# Nanobody mutations along a strand of a MoaD/ThiS family protein

The target is a MoaD/ThiS family protein from an Anaerolineae bacterium, possibly one domain of it.

Target sequence: MNPFHPFPQSVDSALLQVGVRMANAMHVRVRIFATLLRHVPDLRPGTFLDMDLPQGATILDLIQRLQLPVEEVKVAFVNGRSRPFDWPLQEGDEVGLFPAIAGG

The site centers on the strand from Leu49 to Pro54. It is flanked by a neighboring strand, loops carrying Val40, Asp42 and Phe48, and a helix end around Arg65. The binder is a 124-residue nanobody, and both chains are numbered sequentially.

Starting binder: QVQLVESGGGLVQAGDSLRLACAASGITSRIDAMGWFRQAPGKEREYIARISVDVGATYYADSVKGRYTISRDNAKNTAYLQMNSLKPEDTANYYCAAALFIASENVEDSFRYWGQGTQVTVSS

In silico complex, binder last:
């Protein structure tokens, strides 16, 4: 057995360079429902959006990044469960954003 | 309304490096991602790289991974494509593109704004 099997660190350096250039981000998928769709032109109903957010971003941060009027968003679901807007999102989360039901 | 202007293309030799730039103007606050595509004569357009405007997350096609680096200067609304170890098969017209959102089911079709293209020719 050879305890001194020197694998070169050049591969690690190349991978580290790629990793250092990548932002510390997380990826989530978002569906926007009902009247909220008016704020995202050309988005077909039922389409998931891919969103890259900073680590630690919340549902509120997501709403603001989508440039949705926060007062129009009534409910947010994360992986099928309703969450408050200060809920921190995690890598791979699926988010649904729903408006208030209009009176009338 | 977003306008994109590429620059930095040219004729280089195999093994050389080249840096493309894409300046965005107009209503840039809604841009979610900027990307690079290329098209060689008689070939289909190839999606080669993307950068998320907010956080700088990147994607690369396998054909360029390890050789190309996409980056962005947020203050200038400009994306860059650093191309190293260029090969004759990298010869193409390179297009910058921008998306206001990325639809999971068709990332390439999400890019609605396009530059005019800049030619990169790599001679042996």
């Amino acid at each position: 057995m050879n305890p001194f099997h020197p694998f070169p660190q050049s591969v690690d350096s190349a991978l580290l360079q790629v990793g250092v250039r990548m932002a510390n981000a997380m990826h989530v998928r978002v569906r926007i429902f009902a009247t909220l769709l008016r704020h995202v032109p050309d988005l077909r109903p039922g389409t998931f959006l891919d969103m890259d957010l900073p680590q630690g971003a919340t549902i509120l941060d997501l709403i603001q990044r989508l440039q949705l009027p926060v007062e129009e968003v009534k409910v947010a679901f994360v992986n099928g469960r309703s969450r408050p807007f200060d809920w921190p999102l995690q890598e791979g989360d699926e988010v649904g954003l729903f408006p208030a039901i209009a009176g009338g | 309304q977003v306008q994109l202007v590429e620059s930095g293309g040219g004729l280089v030799q195999a093994g050389d490096s080249l840096r493309l730039a894409c300046a965005a103007s107009g209503i840039t606050s809604r841009i979610d991602a900027m990307g690079w595509f290329r098209q060689a004569p008689g070939k289909e357009r190839e999606y080669i790289a993307r950068i998320s405007v907010d956080v700088g997350a990147t994607y690369y096609a396998d054909s360029v991974k390890g050789r190309y680096t996409i980056s962005r200067d947020n203050a200038k609304n400009t994306a860059y494509l650093q191309m190293n170890s260029l090969k004759p098969e990298d010869t193409a017209n390179y297009y910058c593109a921008a998306a206001l959102f990325i639809a999971s089911e068709n990332v390439e079709d999400s890019f609605r704004y396009w530059g005019q293209g800049t030619q990169v020719t790599v001679s042996s």

All structures and binding outcomes here come from computation, and none is measured. Each mutant is built on and compared with the reference, the best design up to that point.

## CDR2 and its neighboring loops

The first mutation is binder Ser52 to Thr, where the serine rests against the target's Asp52. Predicted affinity falls sharply, and no reliable pose emerges. Threonine adds only a methyl group, so this position may have little room to spare.

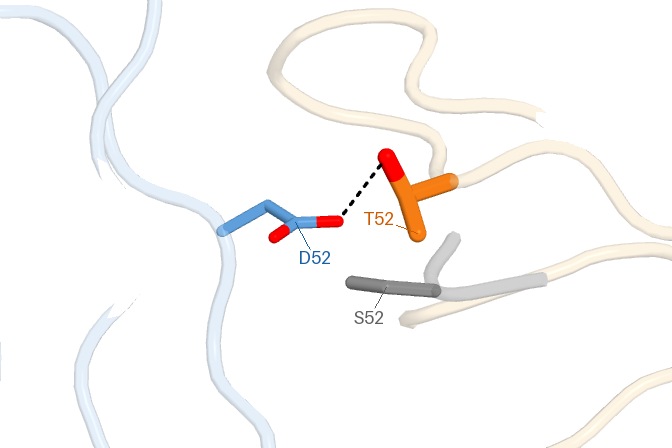
Ser52 to Thr beside target Asp52, with the old side chain gray, the new one orange and target residues blue. Dashes in these pictures mark polar contacts in a single prediction; only those that persist from model to model count as bonds in the text.

Binder Gly56, which grazes the target's Arg21, becomes Ala. The binder is expected to bind about as before. The pose shifts, the alanine brushes target Met22, and binder Arg30 gains a hydrogen bond to the backbone of target His39. A methyl at this fringe seems to matter little, and the reference stays.

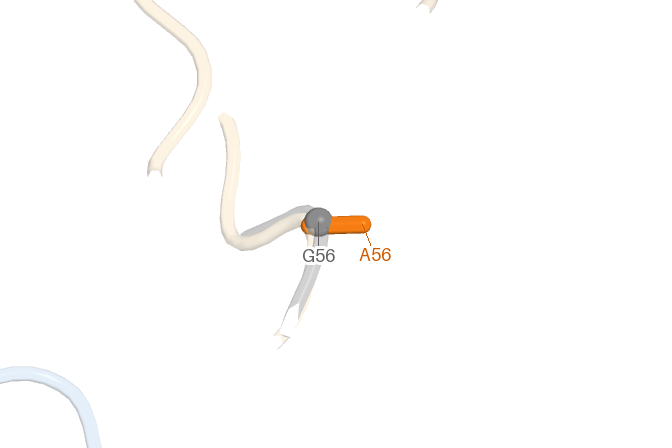
Gly56 to Ala, with the old binder laid onto the new pose and no target residue close enough to draw.

The next mutant combines Arg30 to Gln, Ala57 to Lys and Ile102 to Met. The old residues touch the target's Gln67, Asp52 and Asp50 respectively, with Ile102 also making a backbone-to-backbone hydrogen bond. This mutant will presumably bind far more weakly than the reference. It has no dependable pose, and the loss cannot be assigned to one mutation.

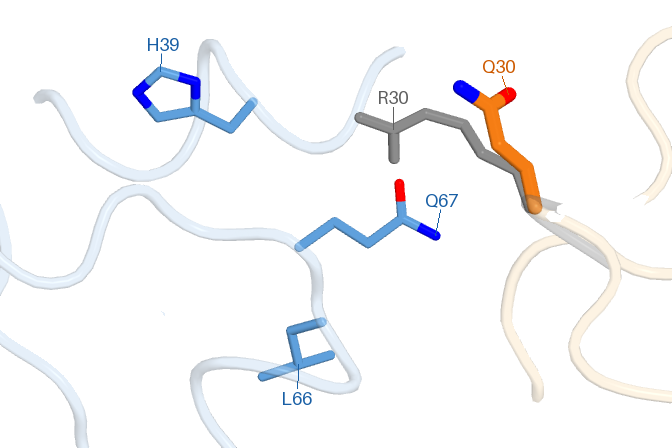
Arg30 to Gln, laid onto the earlier pose, with target His39, Leu66 and Gln67.

Gly56 to Leu comes with Ile102 to Leu, changing the fringe glycine and the isoleucine lying against target Asp50. The mutant is predicted to bind much worse, and its placement is uncertain. Isoleucine's branching near the backbone may suit strand pairing better, but replacing glycine with a bulky residue could equally be responsible.

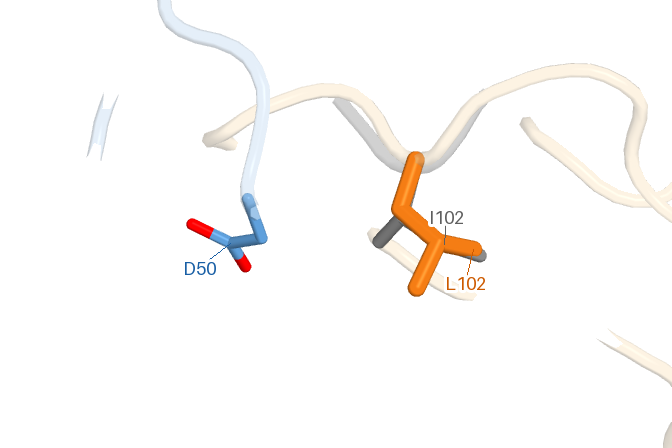
Ile102 to Leu, laid onto the earlier pose, with target Asp50.

Binder Ala57, against the target's Asp52, changes to Val. The target is expected to be bound better, and this mutant becomes the reference. Valine keeps the contact, while the pose shifts and binder Ser52 eases away from the same aspartate. The slightly larger side chain probably fills the space more fully.

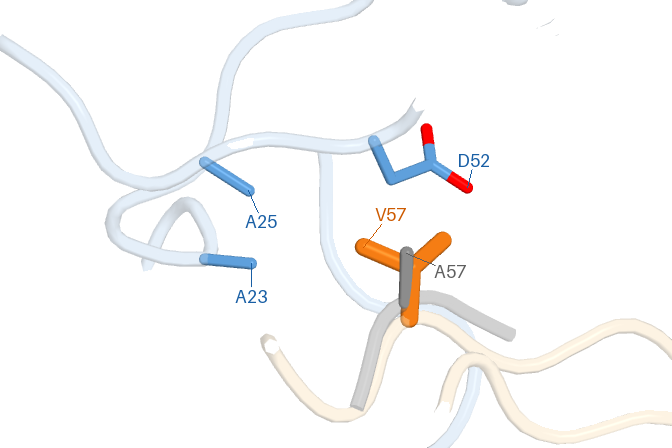
Ala57 to Val with target Ala23, Ala25 and Asp52.

## The central strand and the helix end

Ser52 to Asn is paired with Ala103 to Ser. The serine now only skims target Asp52, and the alanine lightly touches target Thr47, Phe48 and Leu49. Computed affinity drops steeply, with no trustworthy pose. Crowding at binder position 52 would fit the threonine result, although neither mutation is tested alone.

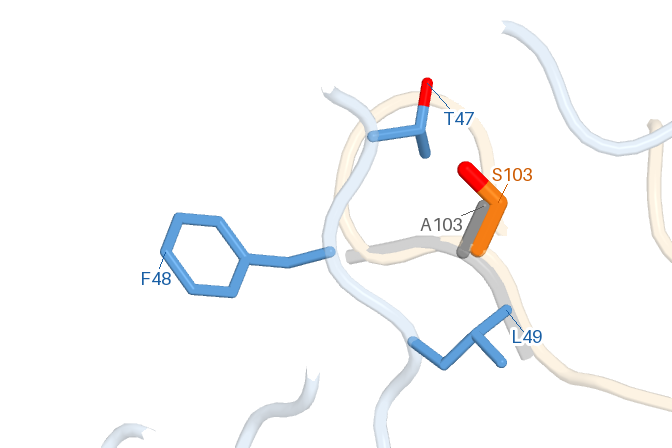
Ala103 to Ser with target Thr47, Phe48 and Leu49.

Val57 to Thr, at the contact with target Asp52, accompanies Ser104 to Pro. Binder Ser104 lies against target Phe48, hydrogen-bonds twice to its backbone and also bonds to target Asp50. The binder is predicted to bind far less readily and finds no convincing pose. Proline lacks both the backbone NH and the hydroxyl, making it a likely culprit, though threonine's polarity may contribute.

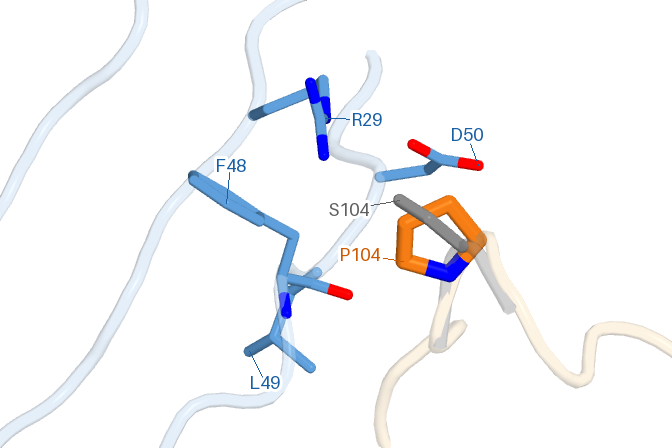
Ser104 to Pro, laid onto the earlier pose, with target Arg29, Phe48, Leu49 and Asp50.

Ile31 to Val, Asp32 to Glu and Ser52 to Asn come together. Binder Ile31 makes a backbone hydrogen bond with target Arg65, Asp32 forms a salt bridge with that arginine, and Ser52 skims target Asp52. Much weaker binding is expected. All three contacts survive in a shifted pose, but the longer glutamate reaches target Met51 and approaches the negative charge of Asp52. That repulsion may hurt, as may the asparagine.

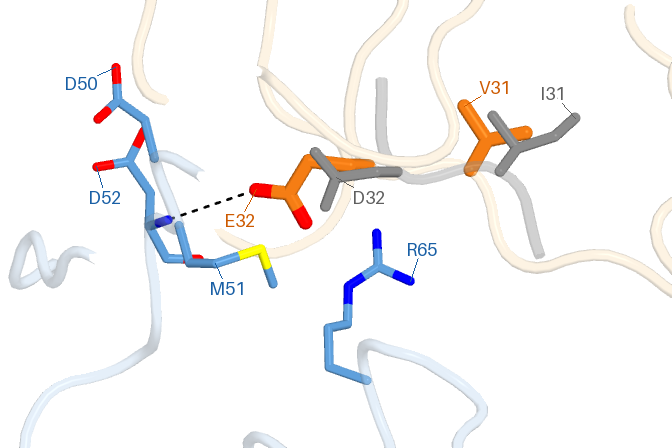
Asp32 to Glu and Ile31 to Val with target Asp50, Met51, Asp52 and Arg65.

## CDR1 and CDR3 at the target's loops

Binder Arg30 becomes Gly. In the reference, the arginine leans on target Gln67 and hydrogen-bonds to the backbone of target His39. The mutant is modelled to bind worse. The pose shifts and glycine scarcely reaches Gln67, so losing the long side chain plausibly explains the decline.

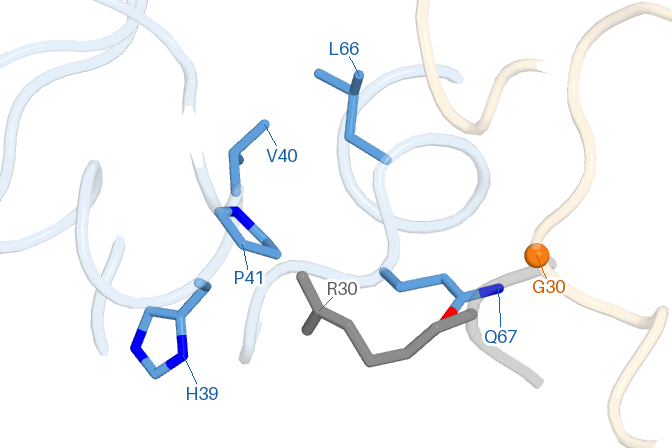
Arg30 to Gly with target His39, Val40, Pro41, Leu66 and Gln67.

Another mutant carries Thr58 to Ala, Phe101 to Val and Arg112 to Lys. Thr58 has no steady contact, Phe101 sits against target Val40, Leu43 and Leu49, and Arg112 forms a salt bridge with target Asp42. The target is predicted to be bound better, and all three mutations enter the reference.

Val101 retains Val40 and Leu49, Lys112 touches Asp42 without the salt bridge, and Ala58 still has no steady partner. As the pose shifts, binder Ser52 and Tyr59 settle against target Asp52, the tyrosine adding a hydrogen bond. A smaller residue at 101 may allow this reseating, but its effect is not isolated.

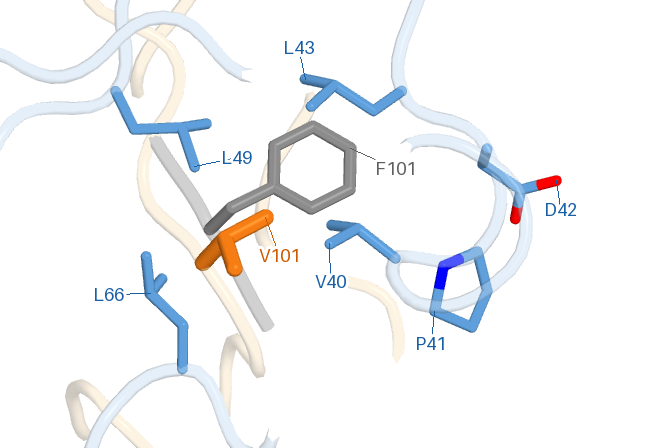
Phe101 to Val with target Val40, Pro41, Asp42, Leu43, Leu49 and Leu66.

Binder Arg30, still engaging target His39 and Gln67, changes to Thr. Predicted affinity falls. Threonine keeps the Gln67 contact but loses the His39 hydrogen bond, and a new salt bridge between binder Glu105 and target Arg44 does not compensate. As with glycine, arginine's reach seems to be what is missing.

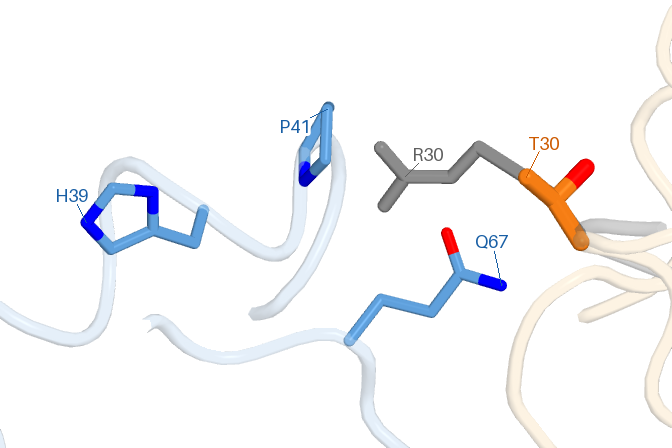
Arg30 to Thr with target His39, Pro41 and Gln67.

## Around the target's aspartates

Binder Val57, resting on target Asp52, becomes Tyr. The binder is expected to bind less readily. The pose moves, and the ring lies against target Met22 instead. Given valine's advantage over alanine, this spot seems to suit a compact side chain of moderate size.

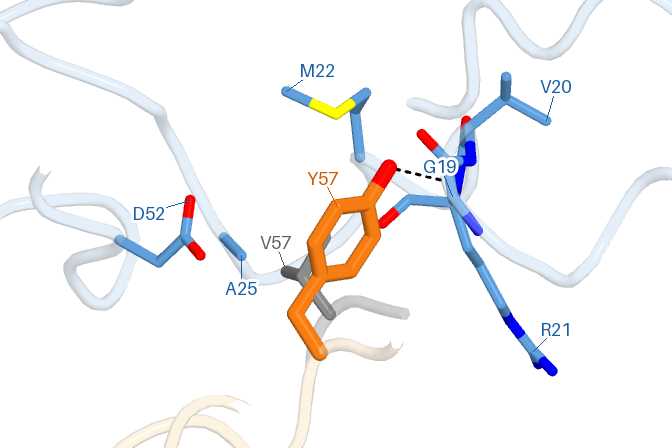
Val57 to Tyr with target Gly19, Val20, Arg21, Met22, Ala25 and Asp52.

Ser52 to Ile is combined with Ser104 to Leu. The first serine now hydrogen-bonds to target Asp52, and the second to target Phe48 and Asp50. The mutant will presumably bind far more weakly, and no pose is credible. Both mutations put hydrocarbon where a hydroxyl met a carboxylate, so either could be costly.

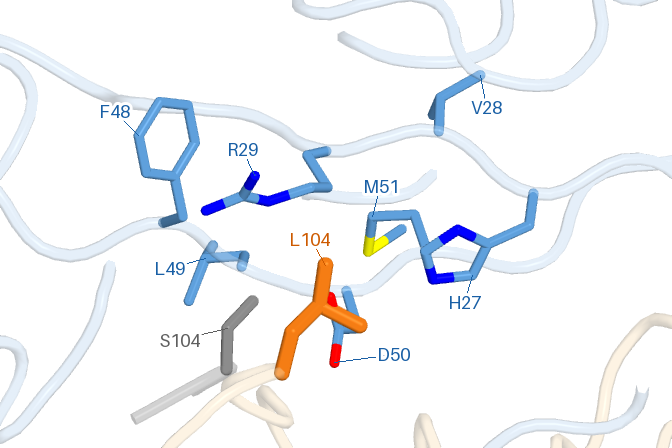
Ser104 to Leu, laid onto the earlier pose, with target His27, Val28, Arg29, Phe48, Leu49, Asp50 and Met51.

Asp32 to Tyr comes with Ala103 to Lys. The aspartate forms a salt bridge with target Arg65, while the alanine has only glancing contacts with target Thr47 to Leu49. The mutant is predicted to bind better and becomes the reference.

In the shifted pose, Tyr32 gives up the salt bridge but lies against target Met51 and hydrogen-bonds to the backbone of Asp52. Lys103 runs along target Leu43 and Thr47, making a salt bridge with Asp42 and a hydrogen bond to its backbone. Binder Lys112 also pairs with Asp42, and binder Glu105 with target Arg44. These gains apparently outweigh the approach of binder Asp109 to Asp42, though the credit cannot be divided between the mutations.

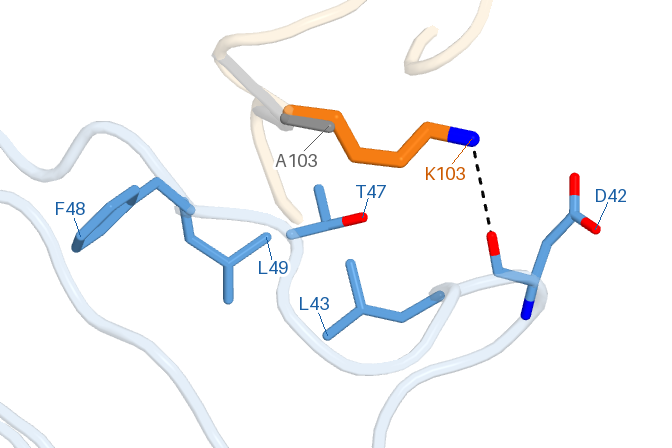
Ala103 to Lys, with the old binder laid onto the new pose, among target Asp42, Leu43, Thr47, Phe48 and Leu49.

Tyr59 to Asp is joined by Ser104 to Ala. The tyrosine touches and hydrogen-bonds to target Asp52, and the serine bonds to target Phe48 and Asp50. The target is expected to be bound much worse. Asp59 makes no steady contact, and Ala104 keeps its backbone bond and packing with Phe48 but loses the hydroxyl's bonds. Binder Ser52 also loses Asp52, and Lys103 its salt bridge. Lost hydrogen bonds and an acid introduced near an acidic surface may both count.

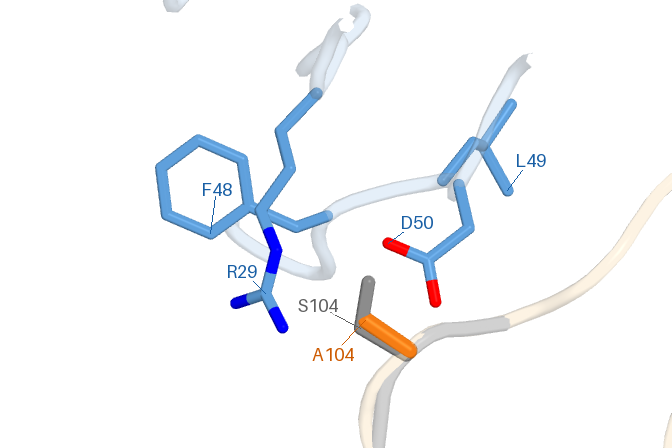
Ser104 to Ala with target Arg29, Phe48, Leu49 and Asp50.

Ser52 to His, Asp54 to Gly and Tyr59 to Trp are made together. The serine and tyrosine hydrogen-bond to target Asp52, and the aspartate forms a salt bridge with target Arg65. Computed affinity plunges, and the pose cannot be placed reliably. Enlarging both hydroxyl-bearing residues and removing the charge pair are each plausible causes.

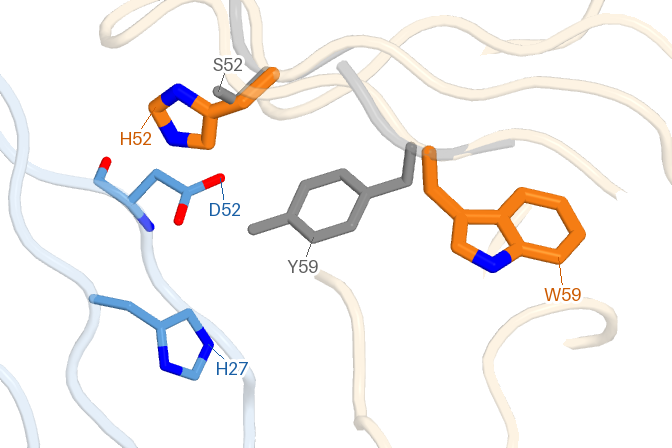
Ser52 to His and Tyr59 to Trp, laid onto the earlier pose, with target His27 and Asp52.

## The interface as a whole

The best design carries Asp32 to Tyr, Ala57 to Val, Thr58 to Ala, Phe101 to Val, Ala103 to Lys and Arg112 to Lys. It is predicted to bind far better than the starting binder, with a confidently modelled interface.

Final binder: QVQLVESGGGLVQAGDSLRLACAASGITSRIYAMGWFRQAPGKEREYIARISVDVGVAYYADSVKGRYTISRDNAKNTAYLQMNSLKPEDTANYYCAAALVIKSENVEDSFKYWGQGTQVTVSS

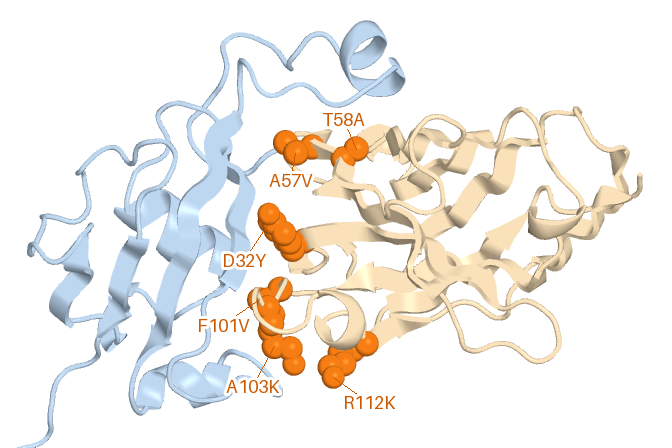
The final complex, with the target pale blue, the binder pale orange and side chains that differ from the start as orange spheres.

The predictions favor backbone pairing of binder Ile102 and Ser104 with target Asp50 and Phe48, supported by the serine's hydroxyl. Around target Asp52, they favor hydroxyl donors at binder positions 52 and 59 and compact valines at 55 and 57.

On one flank, the favored design sets binder Val101 against target Val40 and Leu49, Lys103 and Lys112 against Asp42, and Glu105 against Arg44. On the other, binder Tyr32 covers target Met51, Asp54 pairs with Arg65, and the CDR1 backbone bonds to Arg65 and Gln67. Several of these preferences rest on grouped mutations or unchanged positions.

The predictions argue against shortening binder Arg30, although it is not among the final pose's main contacts, and against a large ring at 57. They also disfavor extra negative charge near target Asp52 and replacing binder Ile102 or Ser104, all seen only in combinations. Binder Ser52 is best kept, since every mutant that enlarges it is predicted to bind far worse.